User: The target is human Neuralized-like protein 4 (NEURL4).

Target sequence: TLEFLENHGKNILLSNGNRTATRVASYNQGIVVINQPLVPQLLVQVRIDFLNRQWTSSLVLGVITCAPERLNFPASACALKRAAWLLRGRGVFHNGLKICEKFGPNLDTCPEGTILGLRLDSSGGLHLHVNGVDQGVAVPDVPQPCHALVDLYGQCEQVTIVNP

Starting minibinder: SDALRLFFEARRIIEEGGDPEEALKKAKEAFELFIKEGNLEFAAFTAVVIVELLKKLGKDPEEIKKWIEIAIELAEKAGNELLVRIARKLEKE

Here is the predicted structure of the unmutated complex.
Amino acid sequence: TLEFLENHGKNILLSNGNRTATRVASYNQGIVVINQPLVPQLLVQVRIDFLNRQWTSSLVLGVITCAPERLNFPASACALKRAAWLLRGRGVFHNGLKICEKFGPNLDTCPEGTILGLRLDSSGGLHLHVNGVDQGVAVPDVPQPCHALVDLYGQCEQVTIVNP
Amino acid sequence: SDALRLFFEARRIIEEGGDPEEALKKAKEAFELFIKEGNLEFAAFTAVVIVELLKKLGKDPEEIKKWIEIAIELAEKAGNELLVRIARKLEKE
Repeated sequence: TLEFLENHGKNILLSNGNRTATRVASYNQGIVVINQPLVPQLLVQVRIDFLNRQWTSSLVLGVITCAPERLNFPASACALKRAAWLLRGRGVFHNGLKICEKFGPNLDTCPEGTILGLRLDSSGGLHLHVNGVDQGVAVPDVPQPCHALVDLYGQCEQVTIVNP
Repeated sequence: SDALRLFFEARRIIEEGGDPEEALKKAKEAFELFIKEGNLEFAAFTAVVIVELLKKLGKDPEEIKKWIEIAIELAEKAGNELLVRIARKLEKE
């Protein structure tokens, strides 16, 4: 079953059989990783359960291609300088460098209840889904194996893994 | 949920240097709602926050001890080993 790994940001409390992640302090230290690597038949989905709109920025969604079980996470996902492809706001970032200005919807404006999904296509393209709708290829060629990552940053205080 | 909103209100007061008595009131309200909801993990973590506030306010050591015991019991009932470790750390302080 899909769960968040026990190795996570220090401000995260896992609950609901490790399927719900809550950032219980501050605005950062909220990185979580899904326990199984992405494969073409796997759609990983999380629902935004709780937001605090006093912050300007919200969650970051993406993948890492290094082994996550013993990784030391930085305070925010955007500080990952290796093995990371991230969606933040409208942008796509690789190892801290913006590689696309505008892809899909603005993650900073997604309301509570939004279901965000990640999957690989057969060519290694990373797709974003929003409420069941494929937004297309965000990253055309992601090395495998890779794991889905969510950074409960700023506005985003809780997410839950949901089945497609 | 109402419980999570109260919990986060208490956390924001603490983090912004606000009135710990107000934070304590909100944390206790959140705790009661988490119990009613059966959310043992958040009830346990909220009890930890309550202990921290009681210590900051210089409250009765017996009241603090009671809340530590509540936090440990709920964390154990939830089967959450990280929360048990967090709560037991409070005994050593």

All structures and binding outcomes here are computed predictions, not measurements.

Is this binder improved by F to L at position 7 and E to K at 81? F7 rests against target V24; E81 has no steady contact.

Advisor: It appears not; predicted binding worsens greatly, and no reliable pose emerges. The smaller leucine may cover V24 poorly, though neither substitution is tested alone.

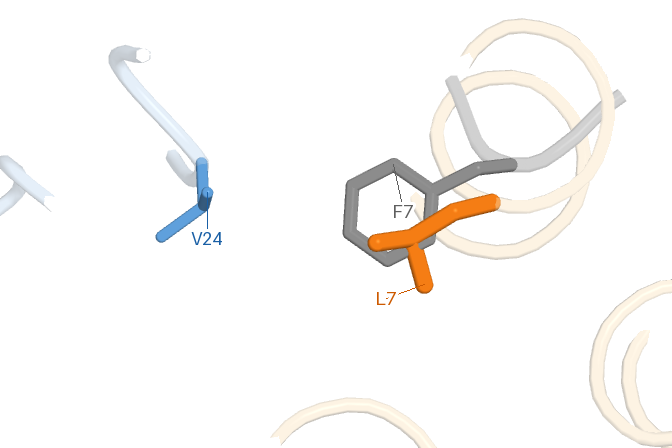
F to L at position 7 near V24, with the old side chain gray, the new orange and target residues blue. Dashes in these pictures mark polar contacts in a single prediction; the text goes by what most predictions agree on, which may be fewer bonds.

User: Would E to K at position 81, L to Y at 82 and R to E at 85 be worth keeping? None of these helix 5 residues steadily touches the target.

Advisor: Yes, predicted binding improves, making this the running best. Y82 grazes target K10 and I12, and binder L4 gains contact with target F50. No single substitution can be credited.

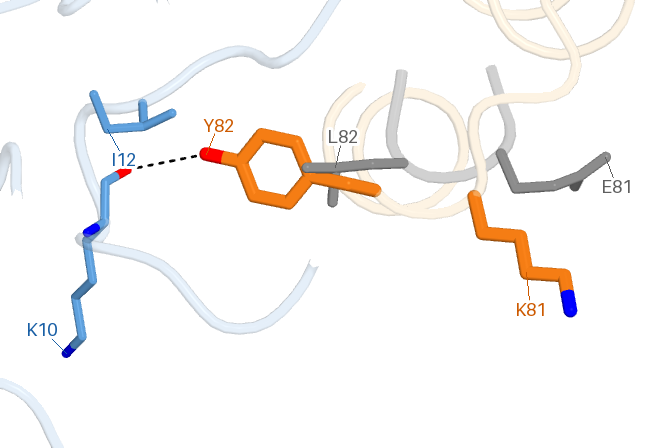
L to Y at position 82 and E to K at 81, with target K10 and I12.

User: Would binding be better or worse after F to W at position 45, Y to L at 82 and E to R at 85? F45 lies against target L13 and V24.

Advisor: Much worse, the predictions suggest, with no dependable pose. Tryptophan may be too bulky there, but the two reversions could also be responsible.

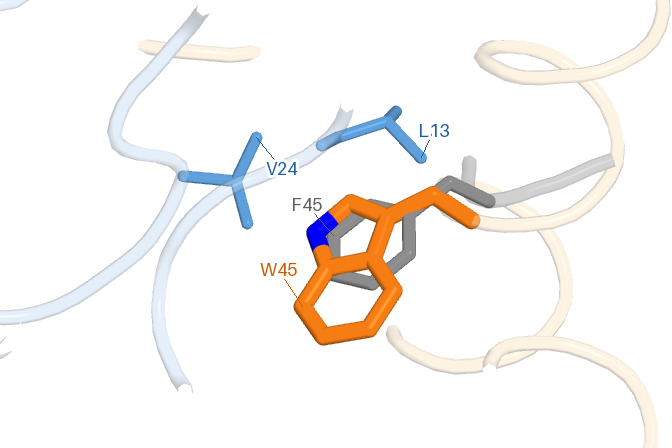
F to W at position 45, with target L13 and V24.

User: Would R to Q at position 11, again with Y to L at 82 and E to R at 85, beat the running best? R11 hydrogen-bonds to target V24's backbone.

Advisor: Probably not; it is predicted to fall far short, and its placement is uncertain. The shorter glutamine may miss that backbone, though the reversions again cloud the cause.

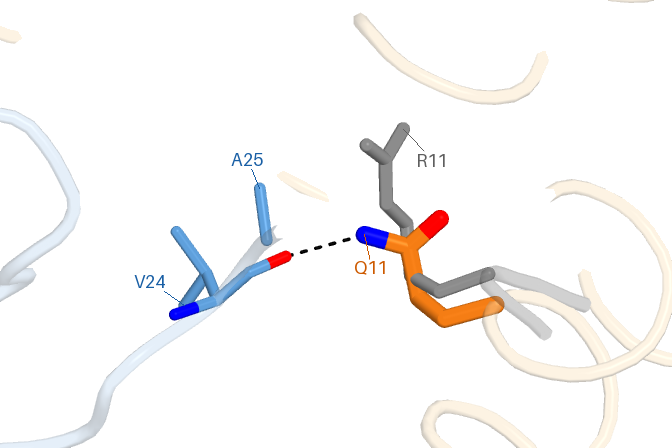
R to Q at position 11, with target V24 and A25.

User: Is L to Y at position 4, with Y to L at 82, neutral? L4 touches target F50, while Y82 skims K10 and I12.

Advisor: No, it is predicted to be highly beneficial and becomes the running best. Y4 meets target F50 and Q158 and hydrogen-bonds to S15, while L82 has no lasting contact. Binder R11 moves its hydrogen bond to target R23's backbone. The aromatic ring plausibly fills the site better than leucine.

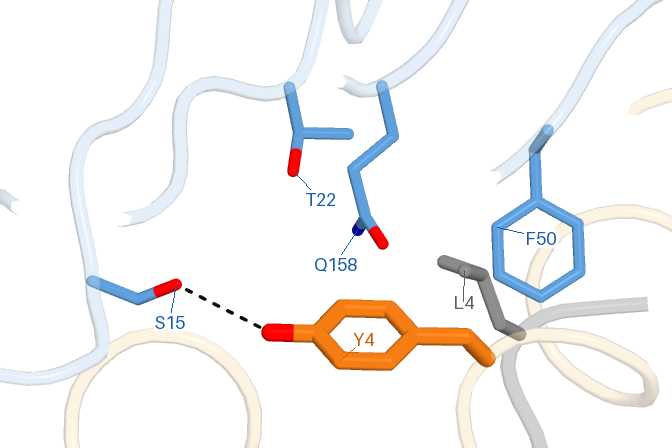
L to Y at position 4, with target S15, T22, F50 and Q158.

User: Is binding lower or higher after Y to L at position 4, E to L at 15 and E to R at 85? Only Y4 has steady partners: target S15, F50 and Q158.

Advisor: Much lower, as modelled. The binder shifts, putting L4 against target T20 and L15 against F50 and N52. Losing the ring may loosen helix 1 from its site.

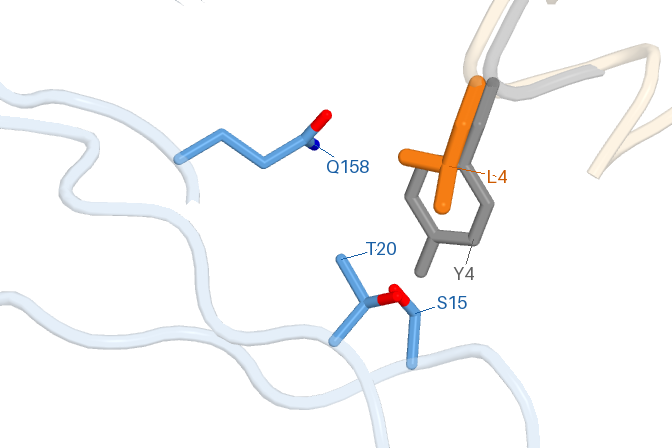
Y to L at position 4, with target S15, T20 and Q158 and the old binder overlaid on the new pose.

User: Is the binder improved by Y to L at position 4, E to T at 41 and E to R at 85? Like Y4, E41 touches target S15.

Advisor: It appears not; predicted binding worsens sharply. T41 contacts target L13 and S15, but L4 retains only F50. Tyrosine's lost contacts are a likely cause, though the other substitutions may contribute.

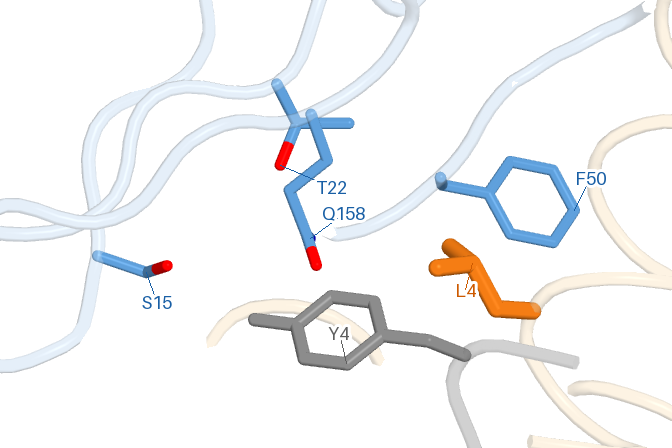
Y to L at position 4, with target S15, T22, F50 and Q158.

User: Would E to Y at position 15 be worth keeping? E15 has no regular target partner now.

Advisor: No, predicted binding declines steeply. Y15 settles against target N52, the pose moves, and binder Y4 loses target F50 and Q158. The new contact seems to come at the expense of better ones.

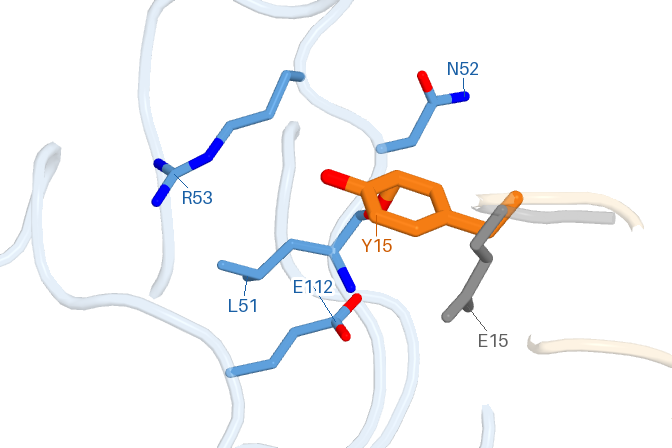
E to Y at position 15, with target L51, N52, R53 and E112 and the old binder overlaid on the new pose.

User: Would binding be better or worse after Y to F at position 4 and V to I at 48? Y4 hydrogen-bonds to target S15; V48 lacks steady target contact.

Advisor: Neither; it is expected to be similar, so the running best stays. F4 keeps target F50 and Q158 without the hydrogen bond, and I48 gains no contact. The ring apparently matters more than its hydroxyl.

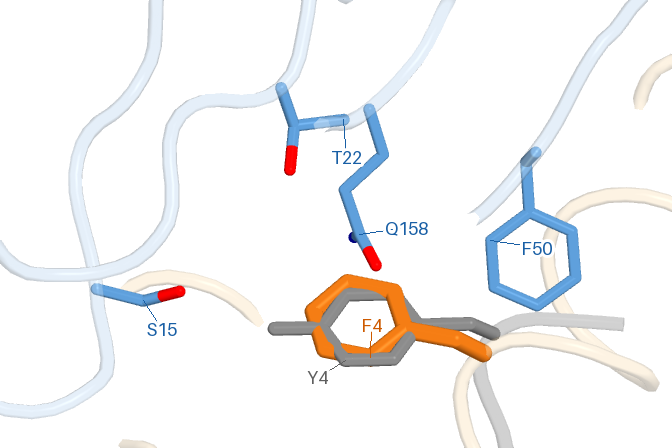
Y to F at position 4, with target S15, T22, F50 and Q158.

User: Would Y to L at position 4, E to Q at 15 and E to R at 85 beat the running best? Of these, only Y4 engages the target, around F50.

Advisor: Probably not; this design is predicted to fall far short. In a shifted pose, L4 merely brushes target S15, and R85 grazes N11. Q15 contacts target F50 and N52 and hydrogen-bonds to L51's backbone, which seemingly cannot make up for the missing ring.

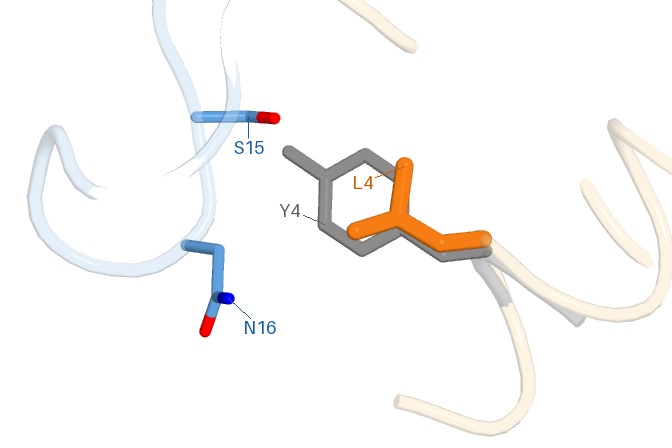
Y to L at position 4, with target S15 and N16 and the old binder overlaid on the new pose.

User: Is L to W at position 82, with I to L at 86, neutral? Neither current residue consistently reaches the target.

Advisor: No, it is predicted to be beneficial and becomes the running best. W82 reaches target L13, while L86 makes no steady contact. The large ring probably adds hydrophobic cover, although its effect is not isolated.

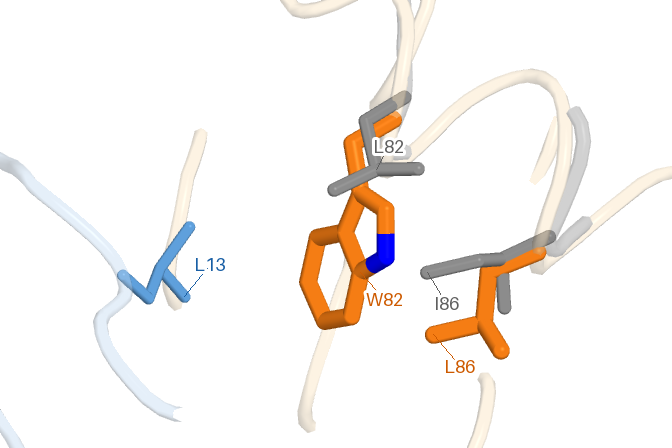
L to W at position 82 and I to L at 86, with target L13.

User: Is binding lower or higher after W to L at position 82, E to R at 85 and L to I at 86? Only W82 touches the target, at L13.

Advisor: Far lower, by prediction. None of the replacements holds a target contact. The drop exceeds the preceding gain, hinting that R85 carries its own cost, which the contacts do not explain.

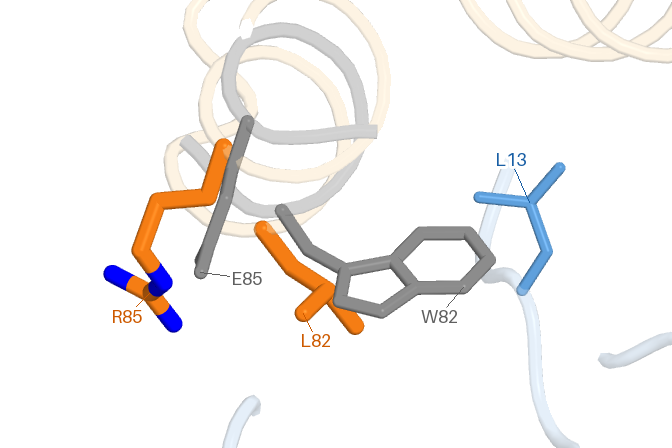
W to L at position 82 and E to R at 85, with target L13.

User: Is the binder improved by Y to H at position 4? Y4 still engages target S15, F50 and Q158.

Advisor: It appears not; computed binding worsens greatly. H4 touches target F50 and hydrogen-bonds to Q158, but the S15 bond disappears, as do salt bridges from binder R5 and R11 to target E112 and E157. A smaller, more polar ring may seat helix 1 less well.

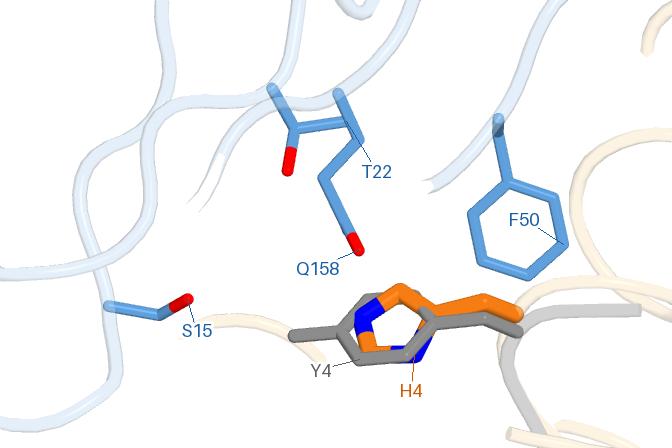
Y to H at position 4, with target S15, T22, F50 and Q158.

User: Would F to Y at position 45 be worth keeping? F45 covers target L13 and V24.

Advisor: Not especially; predicted binding barely changes, so F45 stays. Y45 covers the same pair, suggesting the hydroxyl is tolerated but adds little.

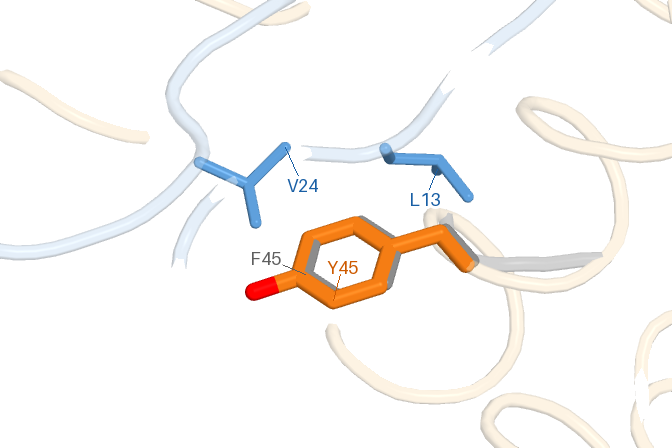
F to Y at position 45, with target L13 and V24.

User: Would binding be better or worse after E to R at position 16? E16 only skims target Q54.

Advisor: Neither; it is expected to be similar, and E16 stays. R16 touches Q54 just as lightly, so charge probably matters little at this edge.

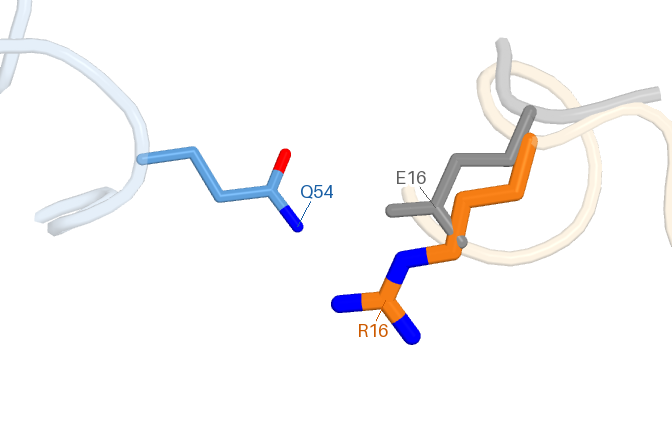
E to R at position 16, with target Q54.

User: Which design is best overall?

Advisor: The one carrying L to Y at position 4, E to K at 81, L to W at 82, R to E at 85 and I to L at 86. It is predicted to bind far better than the start, with a confidently modelled interface.

Its sequence: SDAYRLFFEARRIIEEGGDPEEALKKAKEAFELFIKEGNLEFAAFTAVVIVELLKKLGKDPEEIKKWIEIAIELAEKAGNKWLVELARKLEKE

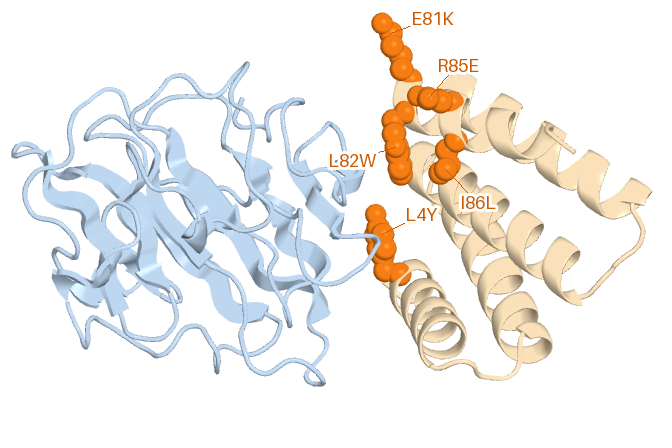
The final complex, with the target pale blue, the binder pale orange and side chains differing from the start as orange spheres.

User: What does this target want from a binder?

Advisor: The predictions favor tyrosine or phenylalanine at binder position 4, against target F50 and Q158, with F8 alongside on T22, F50 and E157. They also favor hydrophobic cover over target L13 from F42, F45, W82 and L83, the first two also covering V24. Tyrosine serves about equally at 45.

Binder arginines supply the modelled polar contacts. R5 pairs with target E112, and R11 and R12 with E157, while R11 also hydrogen-bonds to the target backbone at R23 and S26. The R5 bridge looks dispensable, since two designs lose it with little predicted change.

The predictions argue against leucine or histidine at binder position 4 and against tyrosine at 15, where leucine and glutamine also accompany shifted poses. Every design restoring R85 fares far worse, though always alongside other substitutions. L7, Q11, T41 and W45 are likewise suspect, but none is tested alone.